The target is a KTSC domain-containing protein from Pseudomonadota. Its site is made of loops that present an acidic patch alongside hydrophobic and aromatic side chains, and the binder is a 122-residue nanobody. All structures and binding effects described here are computed, and none is measured.

Target sequence: MNSTKWEELRLAMYAIEPAPRYRCMTIAGHYSEEDAEWFYHFRAGGYDDIRYIDIFAEGQSHREQVRRALKKIHLPGEETVEGFRVYGYALPGQSLDYL

Starting nanobody: EVQVVESGGGLVQPGGSLRLSCAASGFPPSYTIDRFGWYRQAPGNQHERVAIIKLSGITKYPDSVKGRFTISRDNAKNTGYLQMNSLKSEDTAVYYCATILRLPNGHLVLYWGQGTQVTVSS

The predicted pose of the binder on its target:
């Protein structure tokens, strides 16, 4: 996923009140601590190392807000039990759908 | 079947040099190599990115290797290289190549090599 799509995601999540919590999985296999600060923390270090991000939603109304925002961007990802996963990179044999 | 094969690791004295190679093969001509990345893991440590090179030619290095390591790519050979100069004992690790292919649909797929050991010791 290119940097333009990551910036669109960042700003879309920042605009939601409350901002959803998230965790990043890196290419190297480091899974970050949970954060909710999208404007400064999310873009720190750039986007090249993001394998995927898990976005967490609180309740049905919040989940629907997040889903709507993600669908506007047209991102490779999937719904999860706790929210959504957006992929920077697929693994071999993995087929990615768009949200 | 996509294959990523590293080579060029070995034992070297401090101050020495090594050149690692990462050969990618087994994919259709419609795929492109979006980028090569070199990562390393020393015992007891997390993996660290030490270099990345994009198809555009853009490179990035962390401060720990900047000025000593140089990543390059030969697109005709589908091969990435890591030139490691002024090696230190702290550079001792298994070095892994990450090859990222861009599919025709625009998706990026991550392939790892098997790793090659680099040991810097007197």
């Amino acid at each position: 996923m290119n940097s333009t799509k990551w910036e669109e995601l960042r700003l879309a999540m920042y605009a939601i009140e409350p901002a959803p919590r998230y965790r990043c999985m890196t290419i190297a296999g480091h899974y970050s601590e949970e954060d909710a600060e999208w404007f400064y923390h999310f873009r720190a270090g750039g986007y090249d190392d993001i394998r995927y991000i898990d976005i967490f939603a609180e309740g049905q109304s919040h989940r629907e807000q997040v889903r709507r925002a993600l669908k506007k961007i047209h991102l490779p990802g999937e719904e999860t039990v706790e929210g959504f996963r957006v992929y920077g990179y697929a693994l071999p044999g993995q087929s990615l759908d768009y949200l | 079947e996509v294959q990523v094969v590293e080579s060029g690791g070995g034992l070297v004295q401090p101050g020495g040099s090594l050149r690692l190679s990462c050969a990618a093969s087994g994919f259709p001509p419609s795929y492109t190599i979006d980028r090569f990345g070199w990562y390393r893991q020393a015992p007891g440590n997390q993996h660290e990115r030490v270099a990345i090179i994009k198809l555009s030619g853009i490179t990035k290095y962390p401060d720990s290797v900047k000025g000593r390591f140089t990543i390059s790519r030969d697109n005709a050979k589908n091969t990435g290289y890591l030139q490691m100069n002024s090696l230190k004992s702290e550079d001792t690790a298994v070095y892994y190549c990450a090859t990222i292919l861009r599919l025709p649909n625009g998706h990026l797929v991550l392939y790892w090599g098997q790793g090659t050991q680099v040991t810097v010791s007197s």

Numbering runs sequentially along each chain, not by an antibody scheme, and residues are the binder's unless marked as the target's. At the start, R35, K54 and K60 form salt bridges with target D48, while framework Y39 and R49 engage target D49. CDR3 lies along target Y89 to P92 and reaches target L96 and Y98. Each mutant is built on and compared with the current lead, initially this design.

Introduced into this binder, K60V is a neutral change for predicted binding. Valine gives up this CDR2 lysine's salt bridge to target D48, and R49 stops packing against target D49. The other basic residues around target D48 probably make the lysine dispensable.

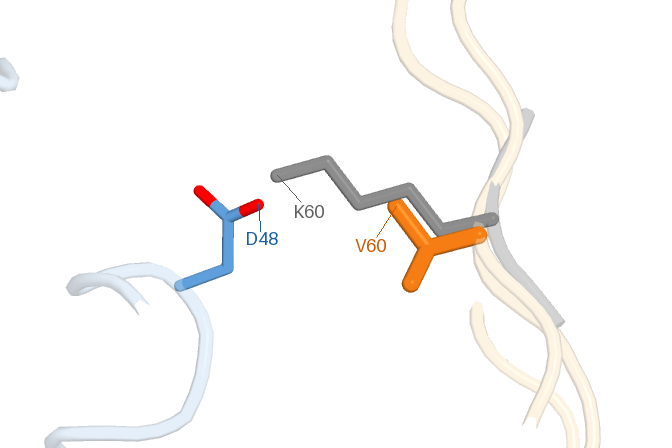
K60V beside target D48, with the old side chain gray, the new one orange and the target blue. Throughout, dashed lines are the polar contacts of just the one model drawn; the text counts only contacts that most of the models share.

With R35I+I100W+L108V+Y111E, the binder is predicted to fall far short of the current lead. R35 in CDR1 and I100 and L108 in CDR3 all meet target Y89 beforehand, and Y111 rests on target P92. The mutant cannot be placed reliably on the target, and no single swap can be blamed.

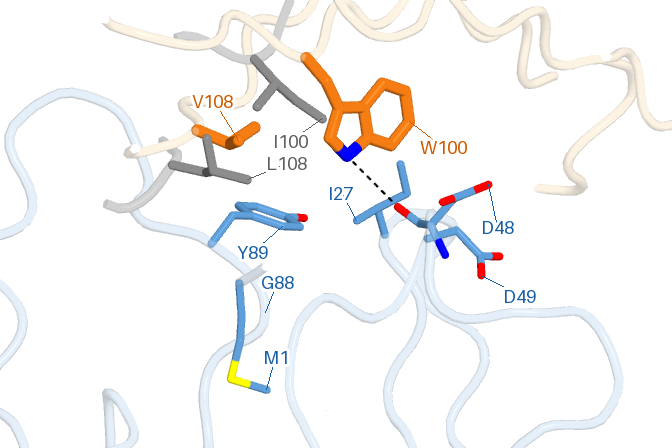
L108V and I100W, with target I27, D48, D49 and Y89.

Binding-wise, the I52H+L108Y+L110Q+Y111R mutant is predicted to be severely impaired. I52 in CDR2 only grazes target D48, but the three CDR3 side chains cover target Y89, I27 and P92. No dependable binding mode emerges, possibly because polar and charged replacements suit that nonpolar surface poorly.

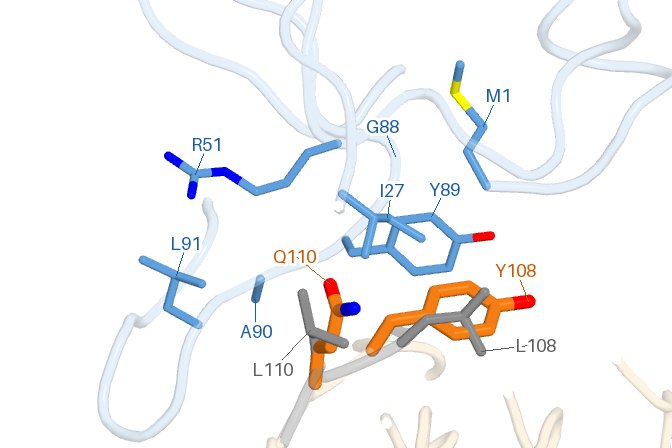
L110Q and L108Y laid onto the earlier design's pose, with target I27, Y89 and A90.

The combination R35M+K54Y+K60R+L110E is a large setback for modelled binding. It removes positive partners of target D48 and puts a carboxylate where leucine meets target I27. Either could hurt, but the mutant's placement is too uncertain to show new contacts.

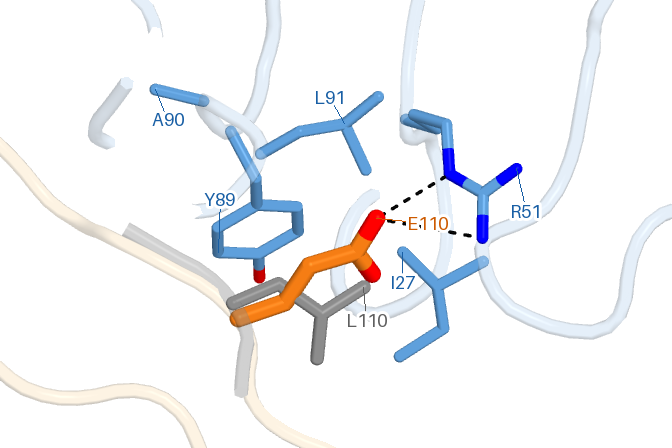
L110E, with target I27, Y89, A90 and L91.

Carrying I52Y, the binder is expected to perform like the current lead. The larger tyrosine packs against target D48 and hydrogen-bonds to it, where isoleucine hardly reaches. However, K60 loses its bridge to that aspartate and H107 leaves target L96, so gains and losses may cancel.

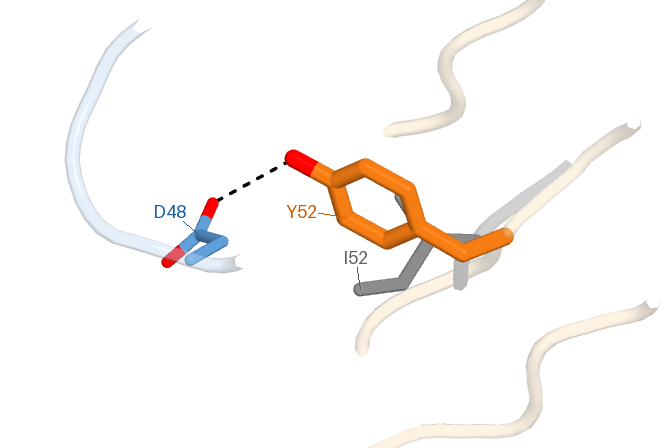
I52Y beside target D48.

Predicted binding of the H107F mutant is improved. This CDR3 histidine packs against target L96 and Y98 and hydrogen-bonds to the latter. Phenylalanine forfeits the hydrogen bond, keeps the packing and adds target P76, suggesting that this patch rewards a nonpolar ring. The mutant becomes the current lead.

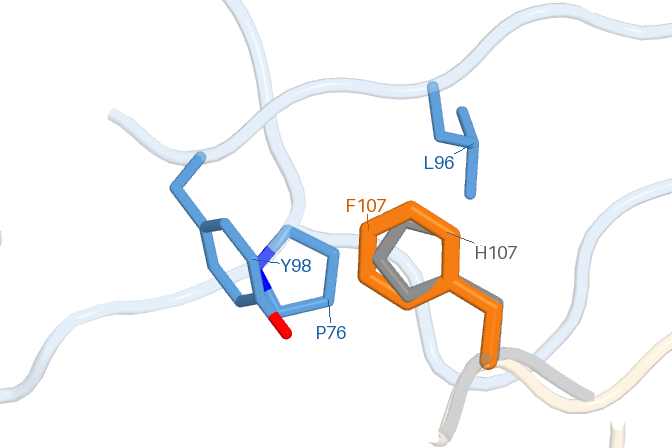
H107F among target P76, L96 and Y98.

Added to that design, K54R is neutral for computed binding. Arginine bridges from CDR2 to target D48 just as lysine does, so either positive group seems to serve. The current lead keeps K54.

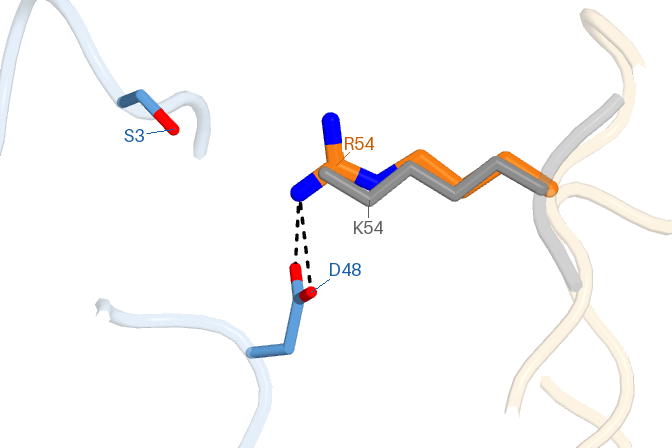
K54R, with target S3 and D48.

With K60Y+N105K+V109I+Y111V, the binder is predicted to underperform the current lead by a wide margin. Position 60 releases target D48, position 105 no longer brushes target Y98, and I109 loses target A90, although V111 still meets target P92. Y39 also loses its hydrogen bond to target D49. The losses may add up, but their shares cannot be separated.

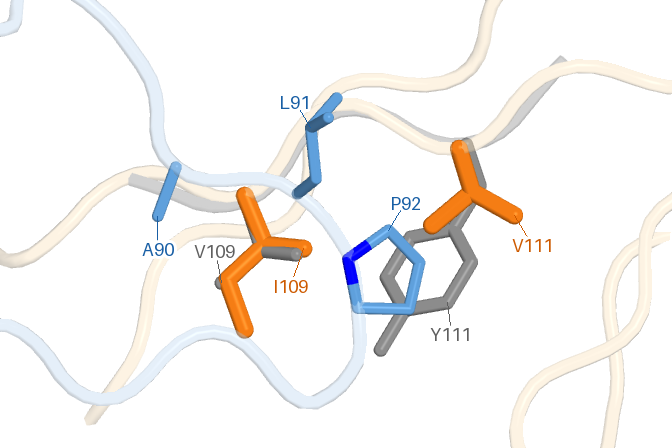
V109I and Y111V, with target A90, L91 and P92.

For the L108V mutant, modelled binding is greatly impaired. Valine retains both the packing against target Y89 and the backbone hydrogen bond with target A90, so the contacts do not explain the drop. A shorter, beta-branched side chain may fit less well here. This swap could also account for the earlier decline of R35I+I100W+L108V+Y111E.

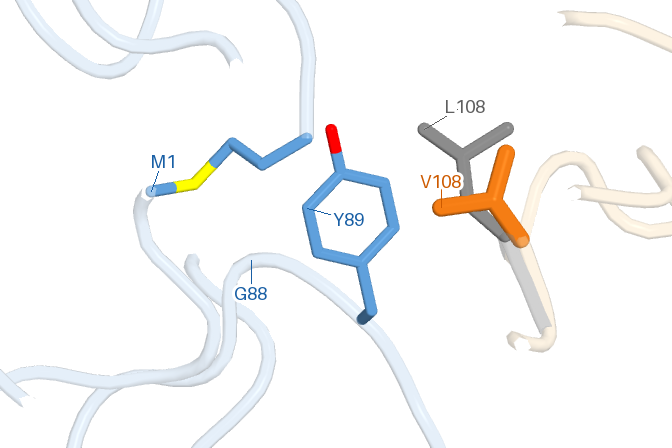
L108V, with target M1, G88 and Y89.

Introduced into CDR3, L101I is a neutral change for predicted binding. Neither isomer makes lasting contact with the target, and the swap is not kept.

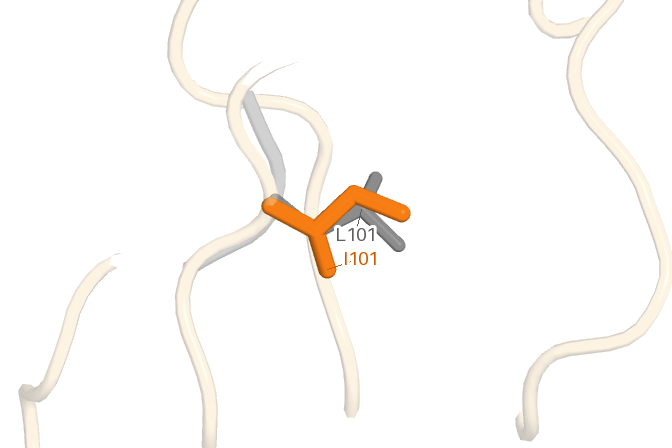
L101I, with no target residue near enough to draw.

Given D34E+K54R+T59A+L103A, the binder is predicted to outperform the current lead. R54 preserves the bridge to target D48, while the other swaps, spread across the CDRs, have no stable target contact before or after. R35 gains packing and a backbone hydrogen bond at target D48, Y39 gains packing at target D49, and V109 loses target L91 and P92. Since K54R alone is neutral, the benefit may come indirectly from closer seating on the acidic patch. All four swaps are carried forward.

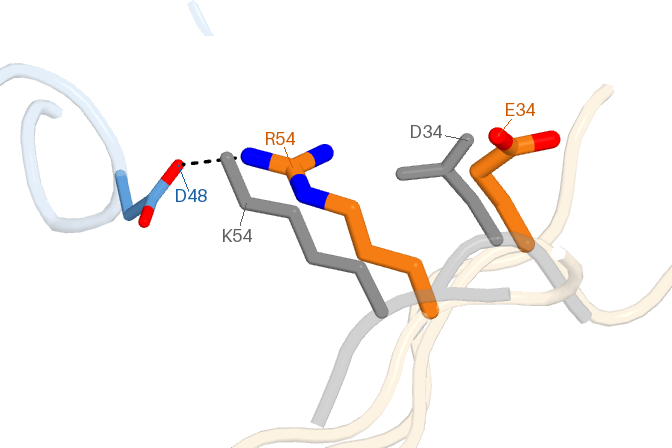
K54R and D34E, with target D48.

Binding-wise, the Y111W mutant is computed to be heavily impaired. Tryptophan sits against target P92 as tyrosine does, but the contacts just gained by R35 and Y39 disappear. The bulkier ring may shift the binder enough to loosen its hold on the acidic patch.

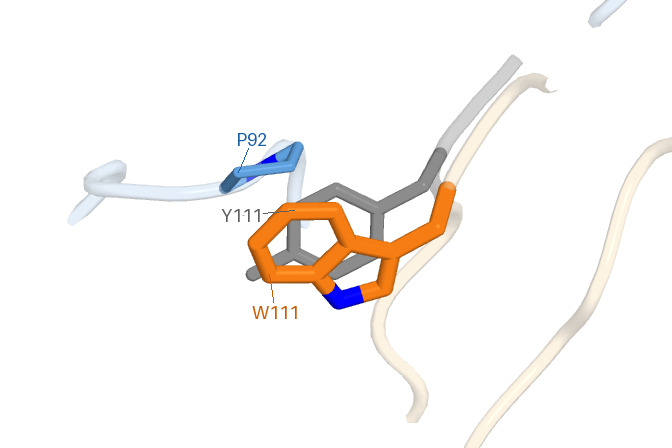
Y111W beside target P92.

Made again in the updated lead, L101I is still neutral for predicted binding. The residue stays off the interface, while V109 recovers target L91 and P92 and Y39 stops packing against target D49. L101 is retained.

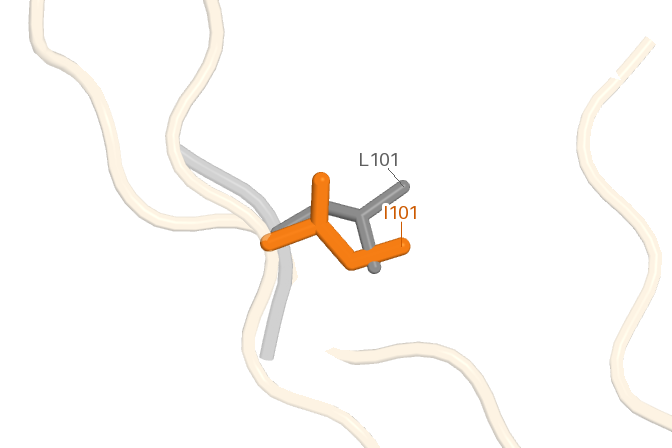
L101I, with no target residue in drawing range.

With R35H, the binder is expected to underperform the current lead. Arginine holds both the side chain and backbone of target D48 and hydrogen-bonds to target Y89, whereas the shorter, mostly uncharged histidine only skims them. R49 also loses a salt bridge to target D48 and its packing against target D49.

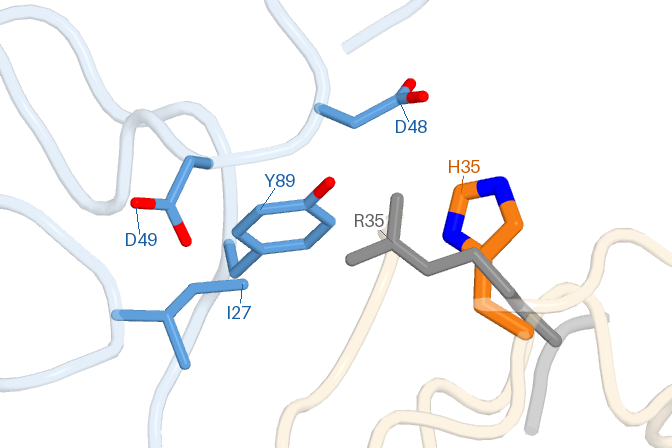
R35H, with target I27, D48, D49 and Y89.

Modelled binding of the R35L+R54K+A59T+F107V mutant is impaired. The restored K54 still bridges to target D48, but L35 scarcely reaches it. V107 abandons the patch that phenylalanine now covers, target P76, L96, D97 and Y98. Either loss could contribute.

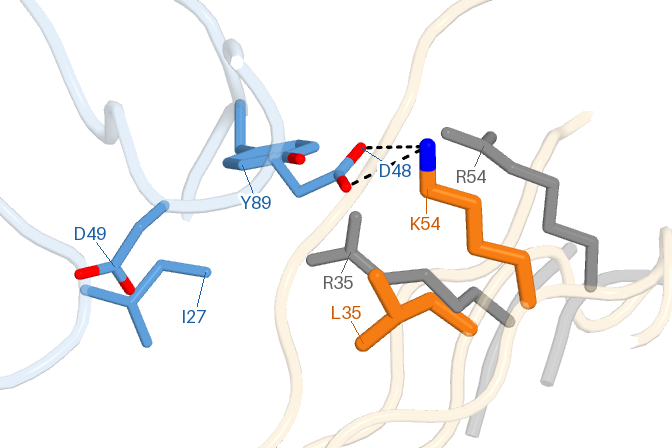
R35L and R54K, with target I27, D48, D49 and Y89.

Introduced together, R35K+R54Y+N105V+L110Y is a major setback for predicted binding. The swaps shorten one partner of target D48, take the charge from another, and enlarge the side chain facing target I27. No trustworthy arrangement of the complex results, so the cause remains open.

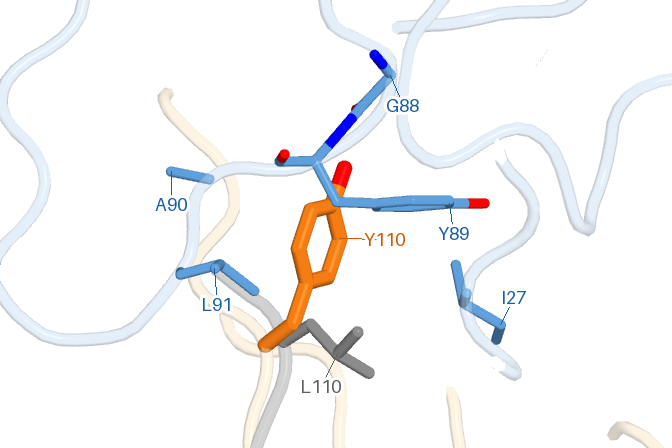
L110Y laid onto the earlier design's pose, with target I27, Y89 and A90.

With R35L alone, the binder is predicted to trail the current lead. Leucine keeps no lasting hold on target D48 or Y89, and R49 loses the same contacts as with histidine. Together, these mutants suggest that arginine's reach and charge help organize this side of the interface.

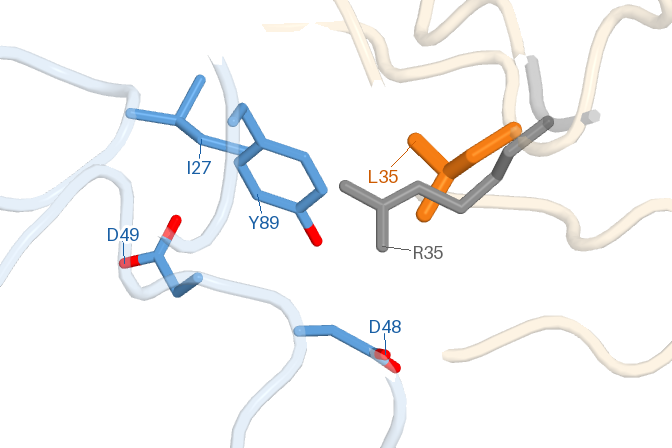
R35L, with target I27, D48, D49 and Y89.

For the Y31S mutant, predicted binding is improved. Neither residue at this CDR1 position steadily touches the target, so contacts offer no explanation, though an effect on loop shape is possible. The swap is kept.

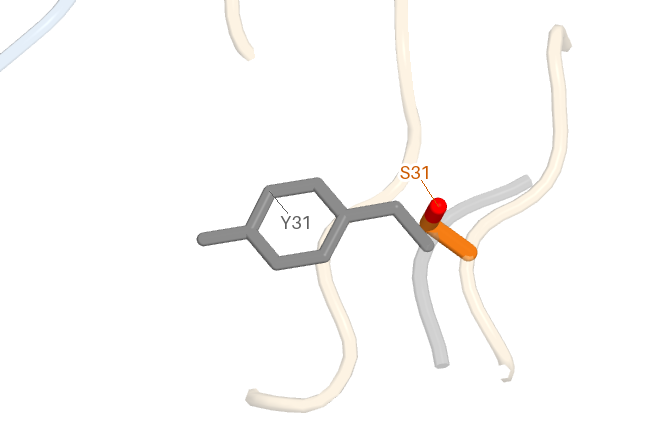
Y31S, with no target residue close enough to show.

The best design overall is Y31S+D34E+K54R+T59A+L103A+H107F. It is predicted to bind far better than the starting nanobody, and its interface is modelled with confidence.

Final nanobody: EVQVVESGGGLVQPGGSLRLSCAASGFPPSSTIERFGWYRQAPGNQHERVAIIRLSGIAKYPDSVKGRFTISRDNAKNTGYLQMNSLKSEDTAVYYCATILRAPNGFLVLYWGQGTQVTVSS

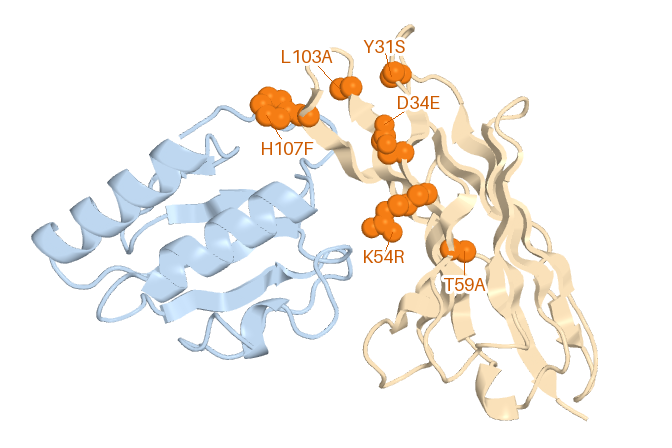
The whole final complex, with the target pale blue, the binder pale orange and side chains that differ from the start as orange spheres.

For this target, the predictions favor a basic cluster facing target D48 and D49, centered on an arginine at position 35 that also reaches target Y89. Y39 and R49 support it, position 54 accepts lysine or arginine, and the charge at 60 appears dispensable, at least in the starting design.

They also favor a hydrophobic CDR3 whose backbone pairs with target A90 through L108 and L110. Its side chains place I100 and L108 against target Y89, L110 with framework W112 against target I27, V109 and Y111 against target P92, and phenylalanine at 107 among target P76, L96 and Y98. Swaps outside the contact surface, such as Y31S, can help too.

The predictions argue against histidine or leucine at 35, valine at 108 and tryptophan at 111, however conservative the last two look. Polar or bulkier residues at 110 also deserve caution, although they appear only alongside other swaps.